Interviewer: The target is CueR, an HTH-type transcriptional regulator from Enterobacteriaceae: MNISDVAKITGLTSKAIRFYEEKGLVTPPMRSENGYRTYTQQHLNELTLLRQARQVGFNLEESGETGESV

The starting binder is a nanobody: QVQLQESGGGLVQAGGSLRLSCKASGITSSIHYMTWYRQAPGKERELVALIYDNGITGTVDSVKGRFTISRDNVQNTVYLEMNNLKPEDTAVYYCNAWDPRLNRNYWGQGTQVTVSS

Predicted structure:
């Protein structure tokens, strides 16, 4: 699947999908020989969670504010 | 396979605090995020919080500033710290993990949180 296919299936924009990849919220997709992103069912599941989170109004934060253990 | 076990629920007065735990056991190396859901009586299960293995977290707007999700990678435990609890937070809280290698969702048995006014 290419990014356009994934965007249609998930209801996310291609810009949002690239943003989530940049943030490390999606497994980086493999690249085809022509450099296009290639997506799998794993990516669909990861992006579907993010679409659900976006629909209900989520705020994302970087860790470190909770004093988490190592 | 993965097993998830929630704990830390209970009865608390409005304004109180609880800390839920979700301990993951088994082979968890392929799991990249974990989530908390809750289900109030007569309602659908709803997403509450999520945490990624890179430390990025998220919470739903209705609990922002009151709930904090965190992770202890040594003990394979995810926490949901709930402060300033309200009666509308009353629900069974479930943790969830998705294992992409097996294409399988794992759910805990749930822990009851009851907030009295």
């Amino acid at each position: 699947m290419n990014i356009s296919d994934v965007a249609k299936i998930t209801g996310l924009t291609s810009k949002a999908i690239r943003f989530y990849e940049e943030k490390g919220l999606v497994t980086p997709p493999m690249r085809s020989e022509n450099g296009y992103r290639t997506y799998t069912q794993q990516h669909l599941n990861e992006l579907t969670l993010l679409r659900q989170a976006r629909q209900v109004g989520f705020n994302l934060e970087e860790s470190g504010e909770t004093g988490e253990s190592v | 396979q993965v097993q998830l076990q929630e704990s830390g629920g209970g009865l608390v007065q409005a304004g109180g605090s609880l800390r839920l735990s979700c301990k993951a056991s088994g082979i968890t190396s392929s799991i990249h995020y974990m989530t908390w859901y809750r289900q109030a009586p007569g309602k659908e299960r709803e997403l509450v919080a999520l945490i990624y293995d890179n430390g990025i977290t998220g919470t739903v707007d209705s609990v922002k500033g009151r709930f904090t999700i965190s992770r202890d990678n040594v003990q394979n435990t995810v926490y949901l710290e709930m402060n300033n609890l309200k009666p509308e937070d009353t629900a069974v809280y479930y943790c969830n993990a998705w294992d992409p290698r097996l294409n399988r969702n794992y759910w805990g048995q749930g822990t009851q949180v009851t907030v009295s006014s």

Where do they meet?

Designer: Every structure and binding outcome here is computed rather than measured, and numbering is sequential along each chain. The binder's CDR2 lies against target Lys23 to Leu25 and pairs, backbone to backbone, with the target strand from Phe58 to Glu61. CDR1 and CDR3 meet the helix carrying target Gln42, Asn45 and Leu49, and framework residues add contacts around target Ala53 to Asn59.

Interviewer: If threonine 35 to alanine goes into the binder, is the modelled complex more or less stable?

Designer: Less stable, by prediction. Thr35 in CDR1 rests against target Leu49. Alanine loses that contact, as do binder Leu47 and Leu50, so threonine may support a small hydrophobic cluster. The start remains the current lead.

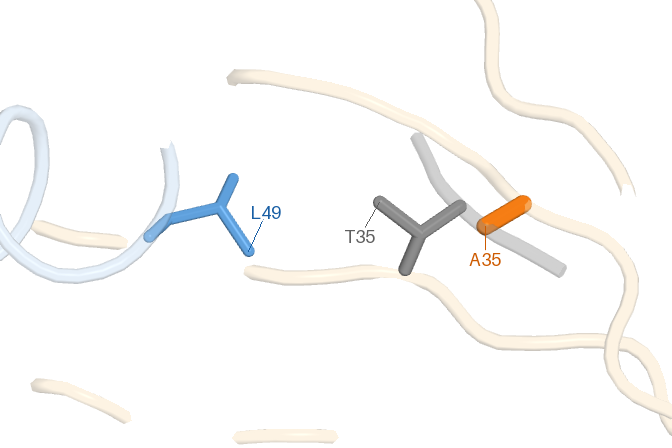
Threonine 35 to alanine beside target Leu49, with the old side chain gray, the new one orange and target residues blue. Dashes in these pictures mark polar contacts in a single prediction; a bond that most other predictions lack is treated as absent in the text.

Interviewer: Which way does aspartate 53 to tyrosine move predicted binding?

Designer: Sharply downward, in the prediction, so Asp53 stays. Neither side chain at this CDR2 position holds a steady target contact. Binder Thr35 loses target Leu49, but that hardly explains so large a drop.

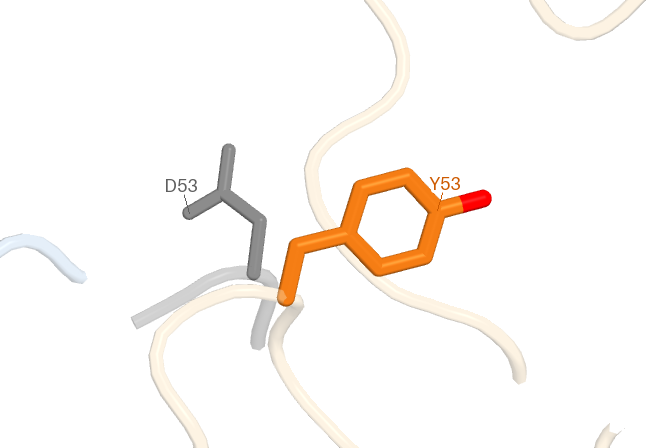
Aspartate 53 to tyrosine, with no target residue close enough to draw.

Interviewer: What happens with tyrosine 52 to leucine?

Designer: Predicted binding decreases, and the edit is dropped. Both side chains reach from CDR2 to target Leu25. Despite gains elsewhere, binder Thr35, Leu47 and Leu50 all lose target Leu49. Perhaps a ring seats the binder better here.

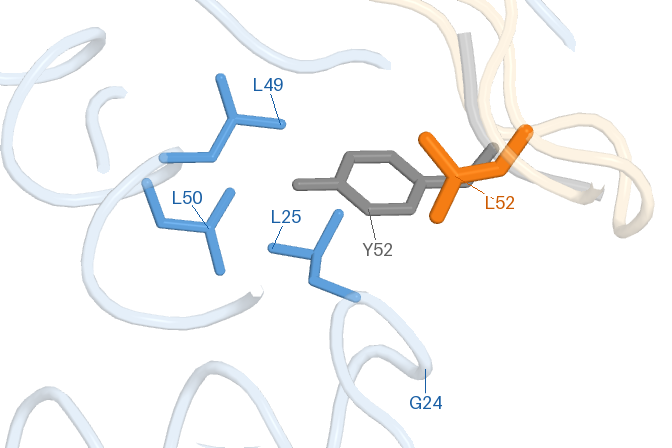
Tyrosine 52 to leucine near target Gly24, Leu25, Leu49 and Leu50.

Interviewer: Would glycine 55 to histidine be expected to raise or lower binding?

Designer: It is predicted to lower it greatly, so glycine stays. Gly55 only grazes target Glu61 and Ser63, yet histidine leaves no reliable modelled complex. CDR2 may need glycine's backbone freedom to turn.

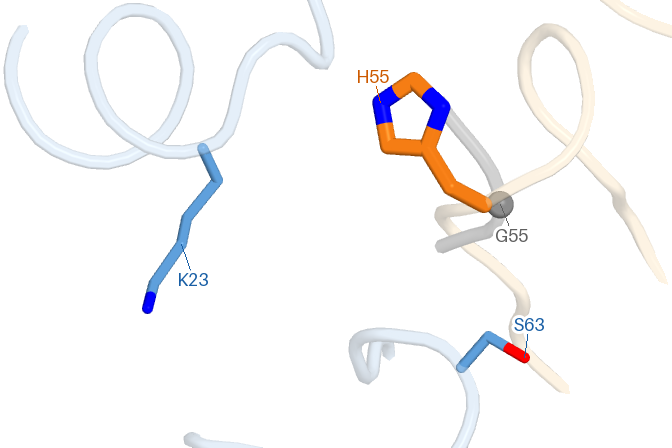
Glycine 55 to histidine near target Lys23 and Ser63.

Interviewer: Take tyrosine 52 to phenylalanine, aspartate 53 to tyrosine and isoleucine 56 to leucine together. Is the predicted complex more or less stable?

Designer: More stable, as computed, and this becomes the current lead. The binder shifts position. Phe52 keeps target Leu25 and adds target Leu50, Phe58 and Leu60, a greasy patch suited to a nonpolar ring. Tyr53 meets target Val26, Thr27 and Pro28. Leu56 keeps target Leu25 but gives up Lys23 and Leu60. Binder Tyr33 also gains hydrogen bonds to target Glu46 and the Leu25 backbone. No single edit can take the credit, and Tyr53, unfavorable alone, shows how much context matters.

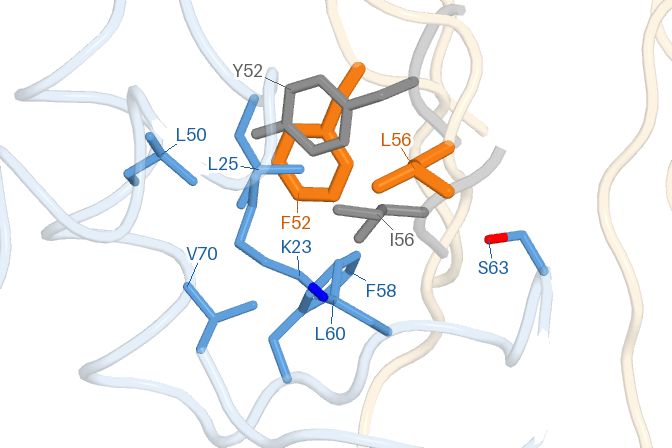
Tyrosine 52 to phenylalanine and isoleucine 56 to leucine near target Lys23, Leu25, Leu50, Phe58 and Leu60.

Interviewer: In what direction does leucine 50 to glycine move computed binding?

Designer: Steeply downward, by prediction, so leucine stays. Binder Leu50 in CDR2 covers target Leu49 and Phe58, while glycine just brushes the latter. That probably leaves a hydrophobic hollow unfilled. Binder Asn54 also loses its hydrogen bonds to the target backbone.

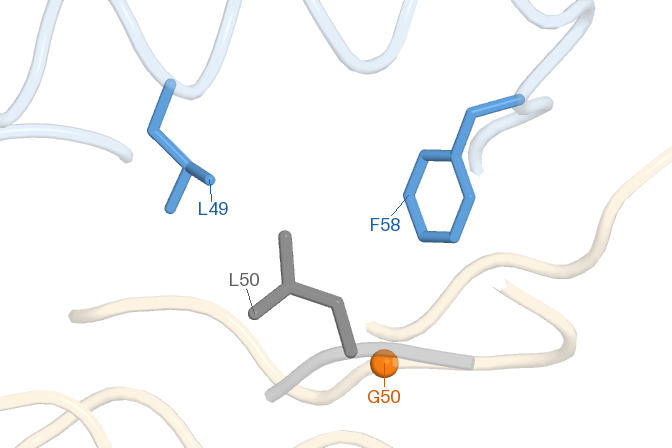
Leucine 50 to glycine beside target Leu49 and Phe58.

Interviewer: Suppose we introduce histidine 32 to leucine?

Designer: Predicted binding increases, and Leu32 joins the current lead. His32 in CDR1 has no stable contact, and leucine only skims target Thr27, Gln42 and Glu46. Binder Tyr33 and Asn54 even lose contacts, so the interface doesn't explain the gain.

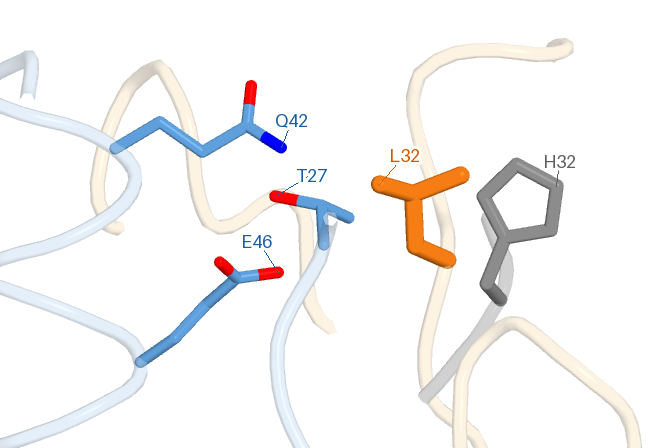
Histidine 32 to leucine near target Thr27, Gln42 and Glu46.

Interviewer: Against the current lead, is threonine 57 to histidine predicted to raise or lower binding?

Designer: It is expected to lower it, so threonine stays. Both residues lie against target Glu61 and keep the backbone hydrogen bond to it. However, binder Leu47 loses target Phe58, and binder Tyr53 loses target Gly24 and Pro28. Threonine's preference for strands may help align CDR2.

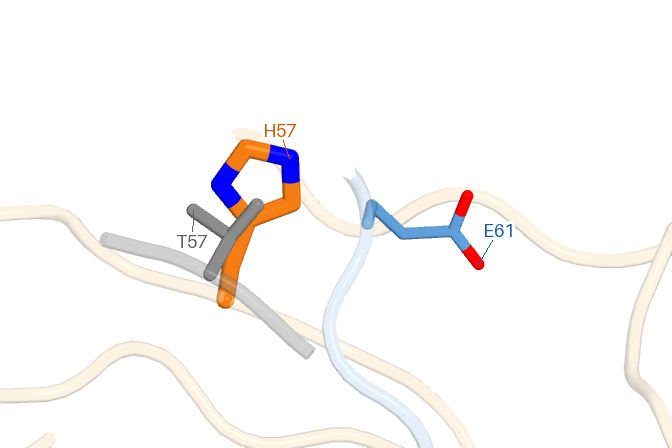
Threonine 57 to histidine beside target Glu61.

Interviewer: How stable is the predicted complex with glycine 58 to tyrosine, arginine 101 to histidine and asparagine 103 to leucine?

Designer: Far less stable, as modelled, and none is kept. Binder Gly58 in CDR2 lightly touches the target strand, while Arg101 and Asn103 in CDR3 meet target Gln42 and Asn45 respectively. Afterward there is no trustworthy placement. Tyrosine might crowd the strand, but the three effects can't be separated.

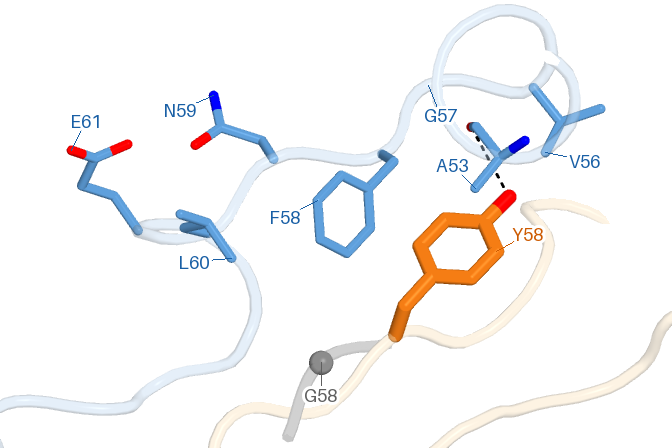
Glycine 58 to tyrosine near target Phe58, Asn59, Leu60 and Glu61.

Interviewer: Where does tryptophan 98 to isoleucine send modelled binding?

Designer: Far downward, the prediction says, so it is discarded. Trp98 in CDR3 lies across target Asn45, Glu46 and Leu49. With isoleucine, the binder finds no convincing position. A branched chain may be a poor substitute for a flat ring against this helix.

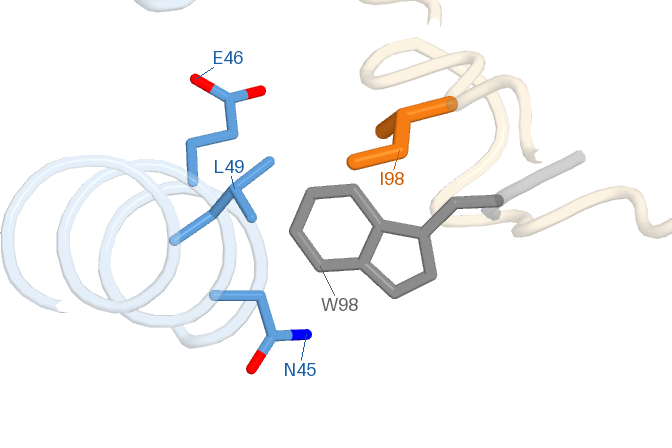
Tryptophan 98 to isoleucine beside target Asn45, Glu46 and Leu49.

Interviewer: What happens with tyrosine 33 to methionine?

Designer: Predicted binding decreases heavily, and tyrosine stays. Tyr33 in CDR1 presses against target Glu46 and hydrogen-bonds to it. Methionine has neither ring nor hydroxyl, which may be why no dependable complex emerges.

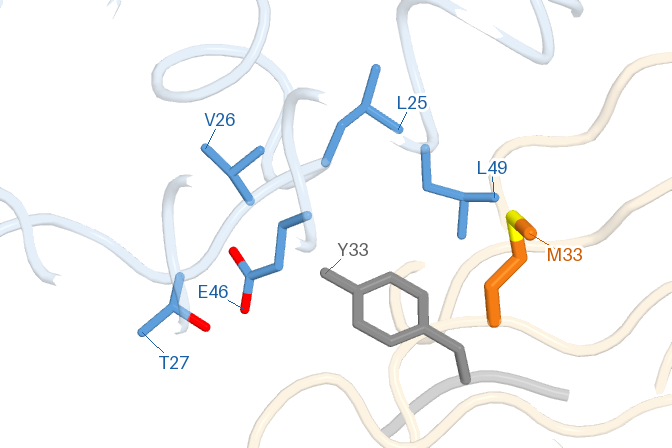
Tyrosine 33 to methionine near target Leu25, Glu46 and Leu49.

Interviewer: Would tryptophan 98 to phenylalanine be expected to raise or lower binding?

Designer: Raise it, by prediction, and the current lead takes Phe98. It keeps target Asn45 and Leu49 but releases Glu46. Binder Tyr33 regains target Leu49 and its hydrogen bond to the Leu25 backbone. The smaller ring may cover the helix while leaving Tyr33 room to settle.

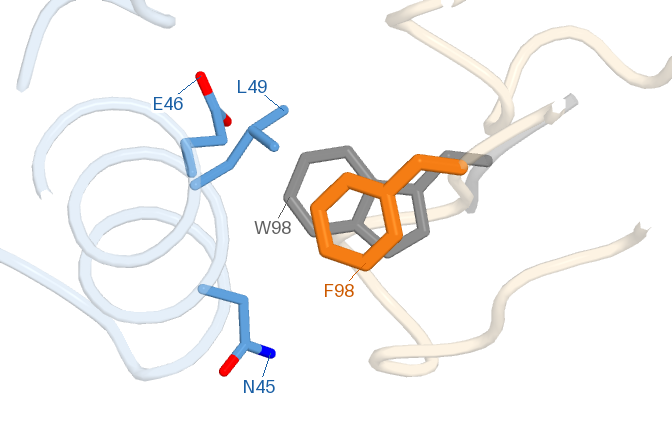
Tryptophan 98 to phenylalanine beside target Asn45, Glu46 and Leu49.

Interviewer: Does glycine 58 to glutamate make the modelled complex more or less stable?

Designer: Much less stable, by prediction, so glycine stays. Glutamate makes firmer contact with target Phe58, Asn59 and Leu60, including a hydrogen bond to the Asn59 backbone. But binder Thr57 and Thr59 lose their backbone pairing with the target. A side chain here seems to wedge the strands apart, which would also fit the earlier tyrosine.

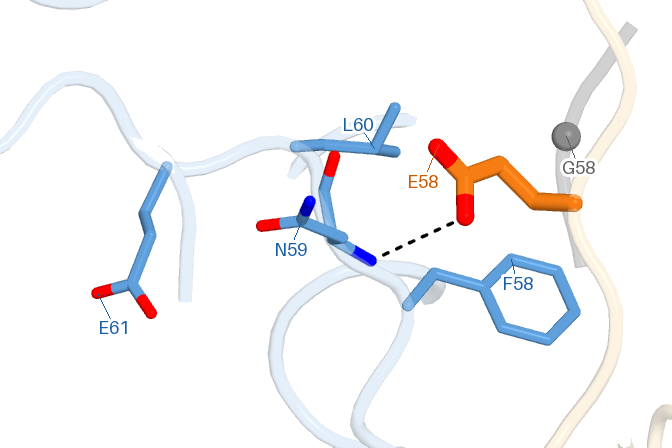
Glycine 58 to glutamate beside target Phe58, Asn59, Leu60 and Glu61.

Interviewer: Which way does tyrosine 33 to leucine move predicted binding?

Designer: Strongly downward, as computed, and it isn't kept. Leucine retains target Leu49 but cannot make tyrosine's hydrogen bonds to target Glu46 and the Leu25 backbone. Binder Asp61 and Lys64 lose contacts too, suggesting that the effect spreads to the framework.

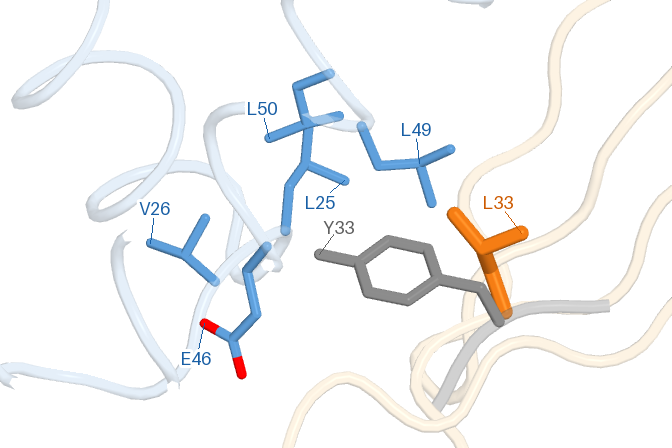
Tyrosine 33 to leucine near target Leu25, Glu46 and Leu49.

Interviewer: Suppose we introduce phenylalanine 52 to tyrosine?

Designer: Predicted binding decreases sharply, so Phe52 stays. In the current lead it meets target Gly24, Leu25 and Val26, while tyrosine keeps only Leu25. Binder Tyr33 also loses both hydrogen bonds. The added hydroxyl probably fits poorly in this snug, largely nonpolar spot. This round isolates phenylalanine's advantage, at least in these surroundings.

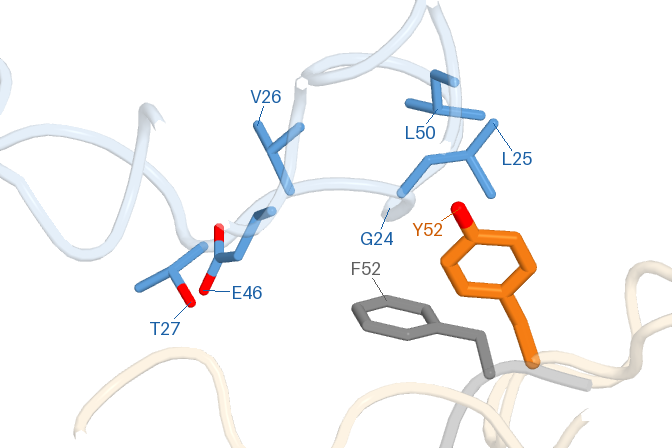
Phenylalanine 52 to tyrosine near target Gly24, Leu25 and Val26.

Interviewer: Is phenylalanine 98 to threonine predicted to raise or lower binding?

Designer: It is expected to lower it greatly, so Phe98 stays. The ring covers target Asn45 and Leu49, whereas threonine yields no credible bound arrangement. Together with isoleucine, that suggests a need for an aromatic face.

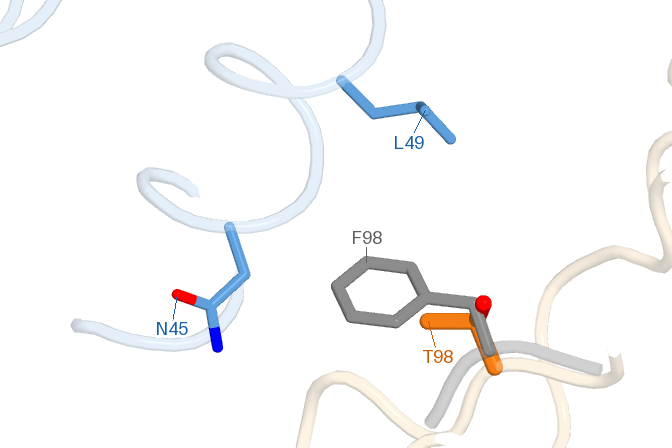
Phenylalanine 98 to threonine beside target Asn45 and Leu49.

Interviewer: With tyrosine 33 to isoleucine, is the computed complex more or less stable?

Designer: Far less stable, in the prediction, and tyrosine stays. Like leucine, isoleucine touches only target Leu49 and forfeits both hydrogen bonds, and the same framework contacts go. Hydrophobic bulk alone appears insufficient.

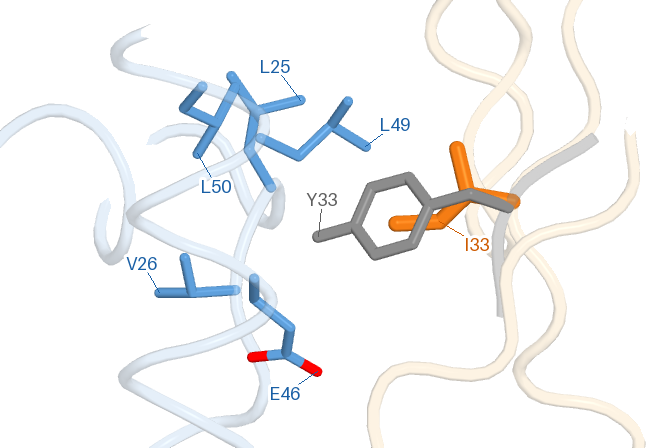
Tyrosine 33 to isoleucine near target Leu25, Glu46 and Leu49.

Interviewer: Which design comes out best overall?

Designer: The one combining Leu32, Phe52, Tyr53, Leu56 and Phe98. It is predicted to bind far better than the start, with a confidently modelled interface: QVQLQESGGGLVQAGGSLRLSCKASGITSSILYMTWYRQAPGKERELVALIFYNGLTGTVDSVKGRFTISRDNVQNTVYLEMNNLKPEDTAVYYCNAFDPRLNRNYWGQGTQVTVSS

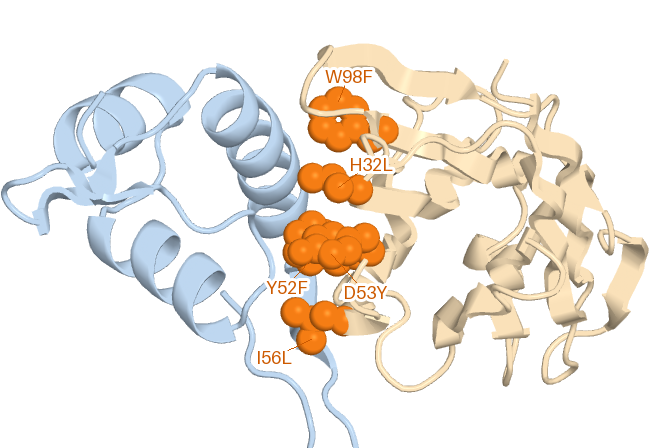
The final complex, with the target pale blue, the binder pale orange and the side chains that differ from the start as orange spheres.

Interviewer: So what does this target want from a binder?

Designer: The predictions favor three aromatic anchors on the binder: Tyr33 bridging target Glu46 and the Leu25 backbone, Phe52 against target Gly24 to Val26, and Phe98 over target Asn45 and Leu49. They also favor binder Leu50 against target Phe58, and binder Thr57, Thr59 and Asp61 pairing with the target backbone at Glu61, Asn59 and Gly57. Binder Leu32 is preferred for unclear reasons, while Tyr53 and Leu56 are supported only as part of a combination.

On the binder, they argue against non-aromatic replacements at 33 or 98, tyrosine or leucine at 52, trimming Thr35 or Leu50, histidine at 57, and bulky side chains in place of Gly55 or Gly58.